The target is an MmcQ/YjbR family DNA-binding protein from Bacteroidota.

Target sequence: MDIEKFRLFCLSLPDTDEGMPFQGFFLNSRSILVFYVHSKMFCLLDIDNFESCTIKCHTDKIEELKDKYLAVANPFNLSKKHWISVGFDKDLSDEKILKLVEDSYELVKKNPKKN

Starting antibody Fv, numbered sequentially along each chain: VH: EVQLVESGGGLVQPGGSLRLSCAASGFTFSNYTMNWVRQAPGKGLEWVGEIPPYALDGTTHYAESVKGRFTISRDDSKNSLYLQMNSLKTEDTAVYYCARIFSLGSLGTDPNARVEPWGQGTTVTVSS VL: DIVMTQTPLSLSVTPGQPASISCKSSQSLRVFAGSIMLNWVLQKPGQSPQRLIYEVSNRDSGVPDRFSGSGSGTDFTLKISRVEAEDVGVYYCMQHDDLTTFGQGTKLEIK

All structures and effects on binding described here are computed, not measured.

## Variant 1: VL M37F and D97E

VL M37 in CDR-L1 lies against target F26 and F76, while VL D97 in CDR-L3 touches F76 and shares a backbone hydrogen bond with N77. The double mutant outperforms the start in silico and becomes the reference. Both new residues keep those contacts and engage target N77 further, the phenylalanine by packing and the glutamate through its backbone. Either could be responsible.

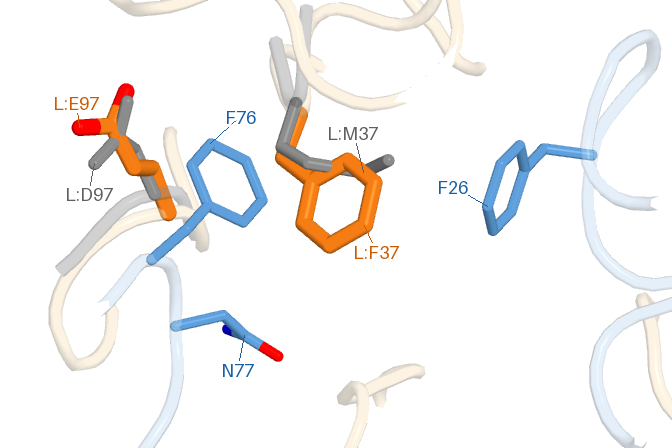
VL M37F and D97E with target F26, F76 and N77, showing old side chains in gray, new ones in orange and target residues in blue. Only one of the repeated predictions is pictured each time, with dashes for its possible hydrogen bonds; the text counts only contacts that most of the models share.

## Variant 2: VH F102Y and G108H

In CDR-H3, VH F102 nestles against target F22, F25 and F26, and VH G108 grazes P21 and F25. The modelled interface deteriorates sharply. The tyrosine retains only F25, while the histidine meets F22 and F25. Added polarity may suit this aromatic patch poorly, though neither mutation can be singled out.

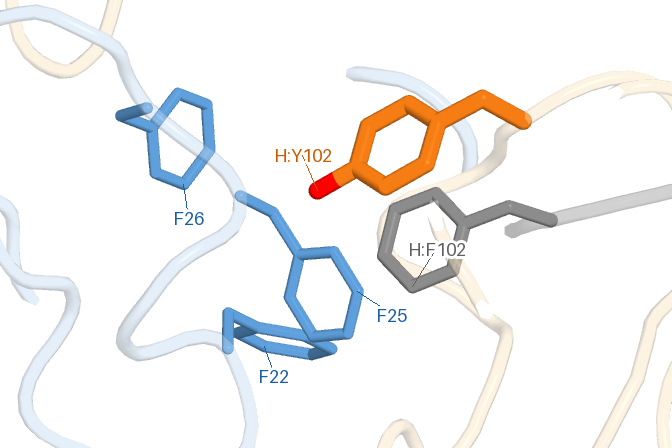
VH F102Y with target F22, F25 and F26.

## Variant 3: VH G105L

VH G105 in CDR-H3 only brushes target L78. The variant is expected to be a weaker binder. Leucine reaches target M41 and L78, but VH L56 loses target W83, suggesting that the extra bulk displaces a neighbor.

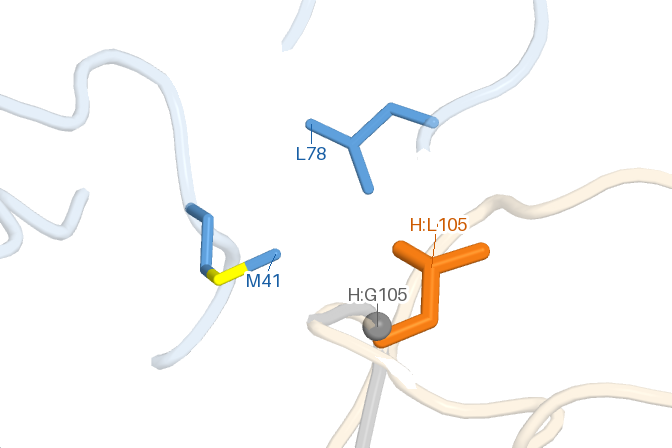
VH G105L with target M41 and L78.

## Variant 4: VL A33H

VL A33 in CDR-L1 sits against target F26 and I32. Histidine here is computed to be unfavorable. It gives up both contacts and hydrogen-bonds to target D46, which probably does not repay the lost nonpolar packing.

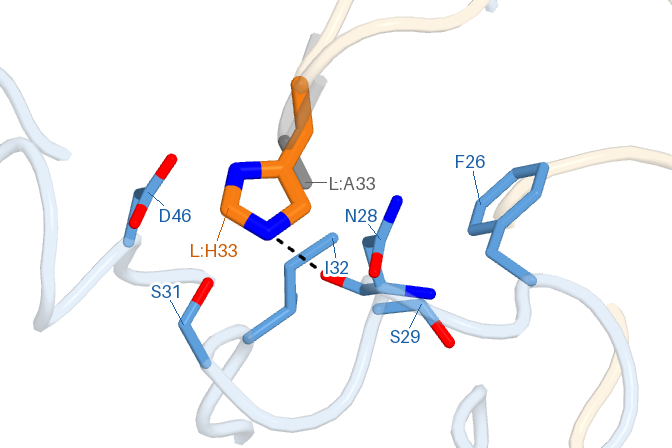
VL A33H with target residues including F26, I32 and D46.

## Variant 5: VL E55L and E97V

VL E55 in CDR-L2 touches target F26, and VL E97 contacts F76 and hydrogen-bonds to N77 through its backbone. The pair is predicted to be severely damaging. No reliable binding geometry emerges, so contacts cannot explain the loss.

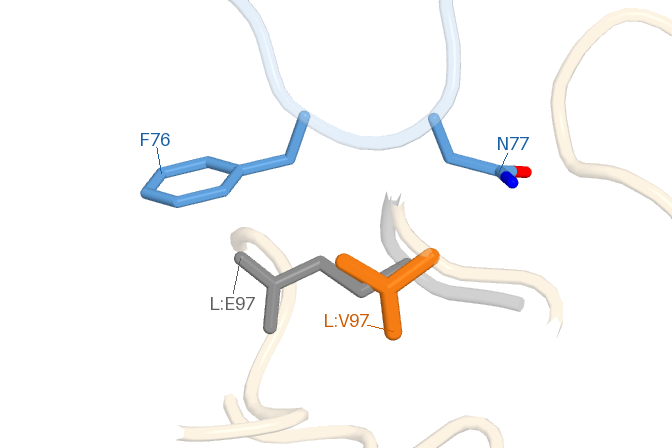
VL E97V with target F76 and N77.

## Variant 6: VH S103Y and VL H96L

VH S103 in CDR-H3 skims target N77, to which VL H96 in CDR-L3 makes a backbone hydrogen bond. This variant underperforms in silico. The bond survives and the tyrosine meets target N77 and L78, but VH F102, VL S35 and VL F37 lose target F22, F26 and N77, respectively. One or both mutations may disturb the surrounding loops.

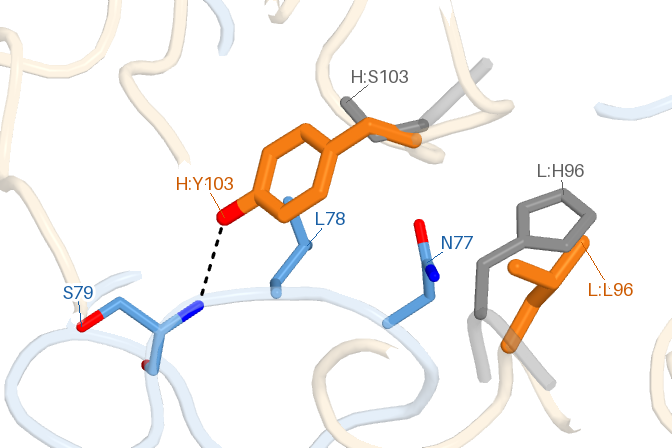
VH S103Y and VL H96L with target N77, L78 and S79.

## Variant 7: VH G108P

VH G108 makes only glancing contact with target P21 and F25. With proline, the modelled interface improves, and this becomes the reference. The ring rests on target P21, F22 and F25, plausibly adding nonpolar contact while stiffening CDR-H3. Elsewhere, VH A55 gains a backbone hydrogen bond with target M41, while VH T59 and R114 lose hydrogen bonds.

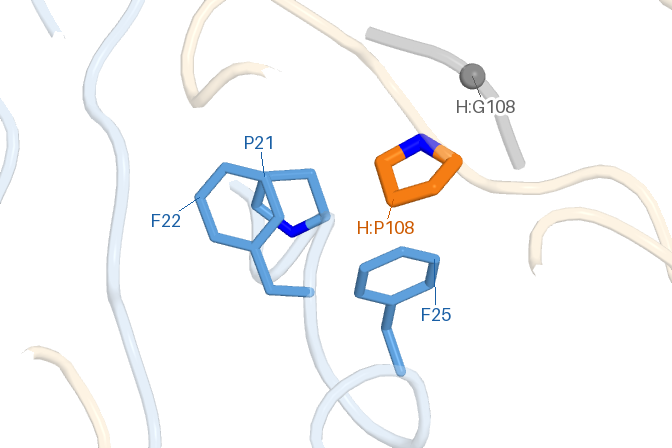
VH G108P with target P21, F22 and F25.

## Variant 8: VH A55W and VL E55Y

VH A55 in CDR-H2 bonds to the backbone of target M41, and VL E55 now scarcely reaches F26. The mutations are predicted to be tolerated, with no gain, and are not kept. The tyrosine settles against F26, whereas the tryptophan loses the backbone bond and only skirts target S39, K40 and M41. The effects may cancel.

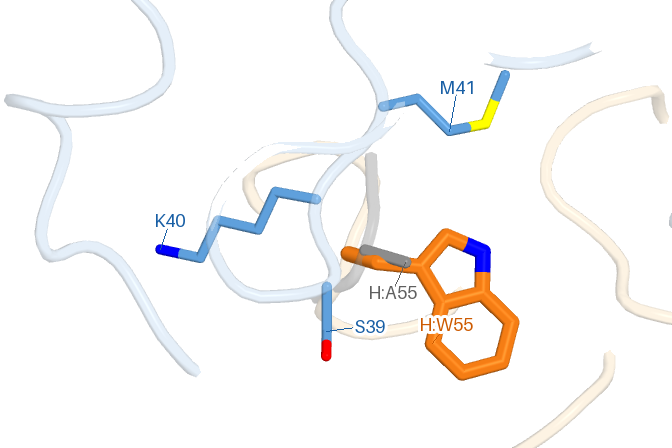
VH A55W with target S39, K40 and M41.

## Variant 9: VH R114I

VH R114 in CDR-H3 leans on target F25 and hydrogen-bonds to its backbone. Isoleucine is computed to be about neutral, so the reference stands. It contacts target F26 instead, suggesting that the arginine's bond is replaceable.

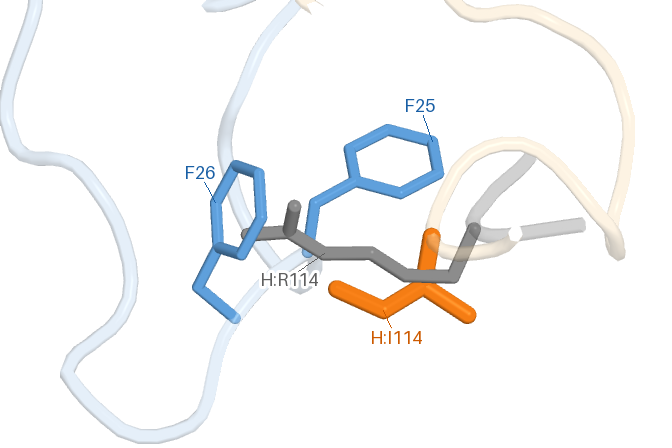
VH R114I with target F25 and F26.

## Variant 10: VH R114N and VL E97D

VH R114 engages target F25, and VL E97 engages F76 and N77. The variant roughly matches the reference in silico and is not carried forward. Asparagine touches target F25 and F26, while aspartate keeps F76 and the backbone pairing with N77, losing only the extra hydrogen bond. Either acidic residue appears to fit VL 97.

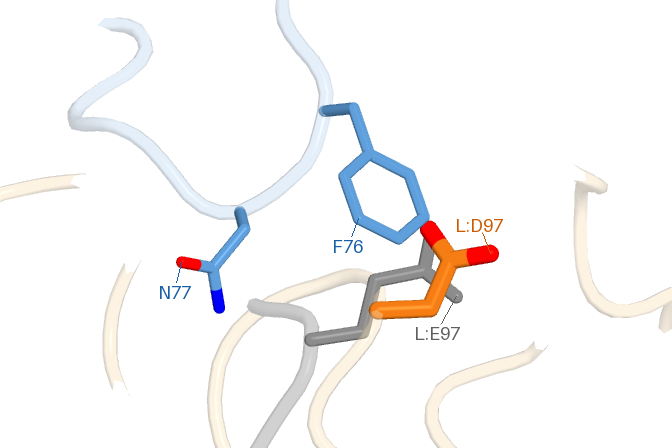
VL E97D with target F76 and N77.

## Variant 11: VL F37M

VL F37 contacts target F26, F76 and N77. Restoring methionine is expected to give a weaker binder. It holds both aromatic contacts but loses N77, so the ring probably fills this space better. This supports a contribution from VL M37F in variant 1.

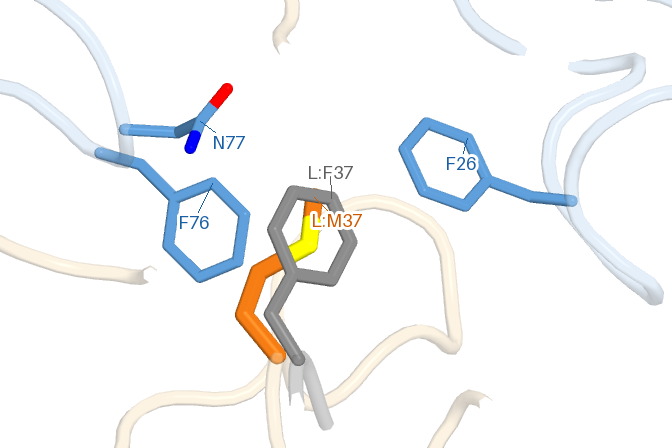
VL F37M with target F26, F76 and N77.

## Variant 12: VH P108L and VL E97Y

VH P108 covers target P21, F22 and F25, while VL E97 sits at F76 and N77. Together the mutations are computed to be strongly unfavorable. Leucine loses P21, and tyrosine loses the extra bond to N77. Aspartate also lacks that bond, so a looser CDR-H3 or crowding by tyrosine seems a likelier cause.

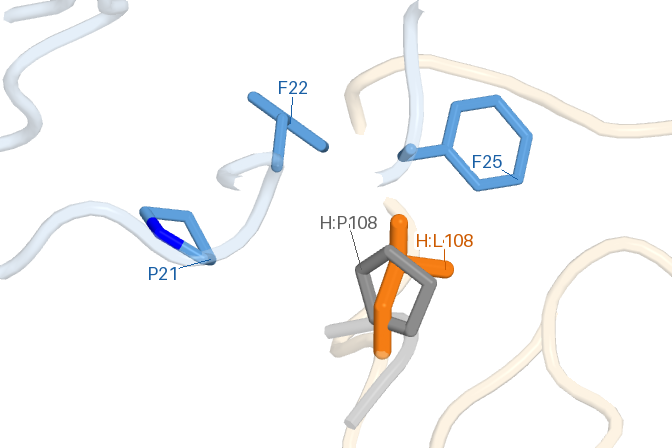
VH P108L with target P21, F22 and F25.

## Variant 13: VH L56Q

VH L56 in CDR-H2 lies across target M41, L78 and W83. The modelled interface fares about the same, and leucine stays. Glutamine retains only M41, implying that the other contacts contribute little.

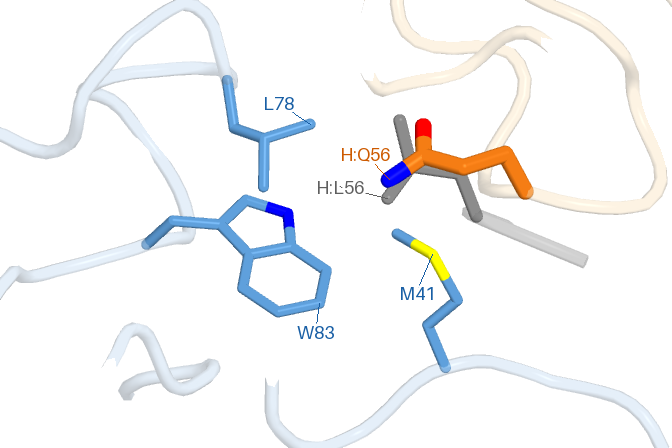
VH L56Q with target M41, L78 and W83.

## Variant 14: VL E97V

VL E97, which touches target F76 and bonds to N77, now changes alone. The variant underperforms by a wide margin in silico and cannot be placed reliably on the target. Branching next to the backbone might disrupt the pairing with N77, but no contacts are available to confirm this. The mutation could by itself account for variant 5.

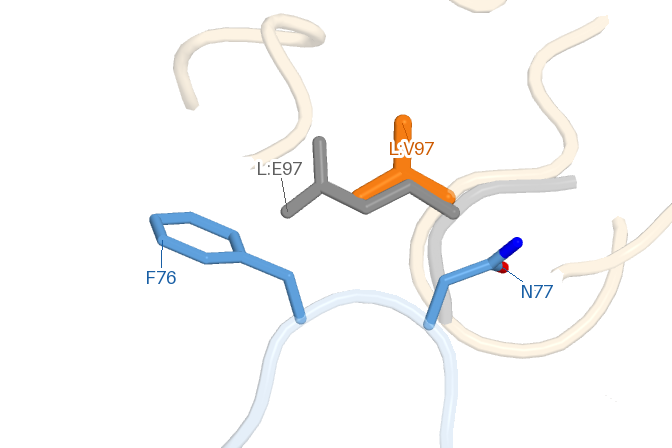
VL E97V with target F76 and N77.

## Variant 15: VH P108F

VH P108 rests on target P21, F22 and F25. Phenylalanine is predicted to be damaging. Like leucine, it keeps F22 and F25 but misses P21, and VH A55 loses its bond to target M41. Proline's shape seems to matter more than hydrophobic bulk.

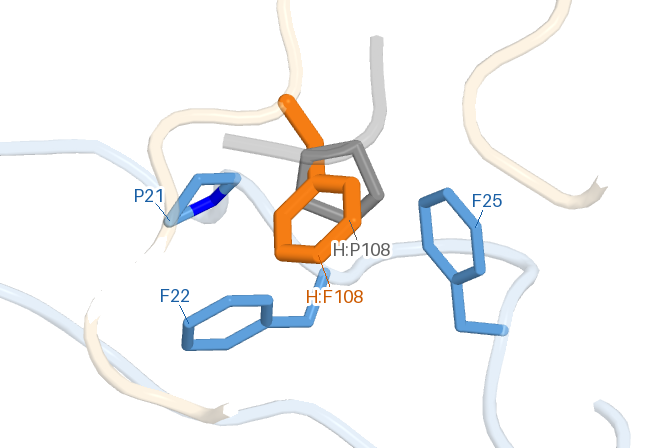
VH P108F with target P21, F22 and F25.

## Variant 16: VH G58Y

VH G58 in CDR-H2 has no persistent contact with the target. Tyrosine is predicted to be advantageous and joins the reference. It makes no lasting contact either, while VH D57 loses a salt bridge to target K56 and VL E97 loses its extra bond to N77. The contacts do not explain the gain.

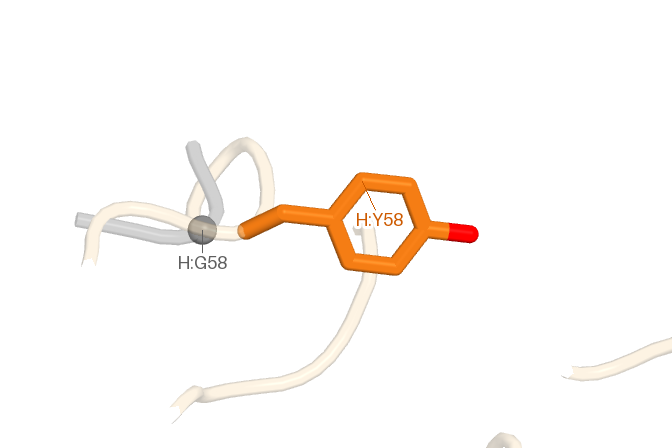
VH G58Y, with no target residue close enough to be drawn.

## The resulting design

Variant 16 is the best overall. It carries VH G58Y and G108P with VL M37F and D97E, far outperforms the start in silico, and has a confidently predicted interface.

Final sequence: VH: EVQLVESGGGLVQPGGSLRLSCAASGFTFSNYTMNWVRQAPGKGLEWVGEIPPYALDYTTHYAESVKGRFTISRDDSKNSLYLQMNSLKTEDTAVYYCARIFSLGSLPTDPNARVEPWGQGTTVTVSS VL: DIVMTQTPLSLSVTPGQPASISCKSSQSLRVFAGSIFLNWVLQKPGQSPQRLIYEVSNRDSGVPDRFSGSGSGTDFTLKISRVEAEDVGVYYCMQHEDLTTFGQGTKLEIK

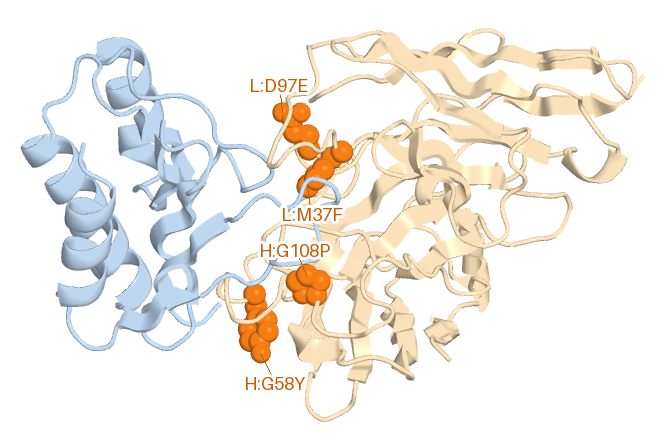
The final complex, with the target in pale blue, the binder in pale orange and side chains that differ from the start as orange spheres.

## What the predictions favor

The predictions favor close nonpolar packing on target P21, F22, F25, F26 and F76. That means phenylalanine at VL 37, proline at VH 108 and a small alanine at VL 33, alongside VH F102 and the unvaried VH L104 and VL F32. Target N77 is held by the backbones of VH L104, VL H96 and VL 97, where glutamate or aspartate fits. Tyrosine is preferred to glycine at VH 58 for reasons that remain unclear, while VH 56 and 114 allow some latitude.

The models argue against valine at VL 97 above all, and also against histidine at VL 33, leucine at VH 105 and phenylalanine in place of VH P108. VH F102Y, S103Y, G108H and P108L, and VL H96L and E97Y, warrant caution, although they appear only in pairs. A larger side chain tends to be disfavored when its new contacts come at the expense of packing on the target's hydrophobic patch.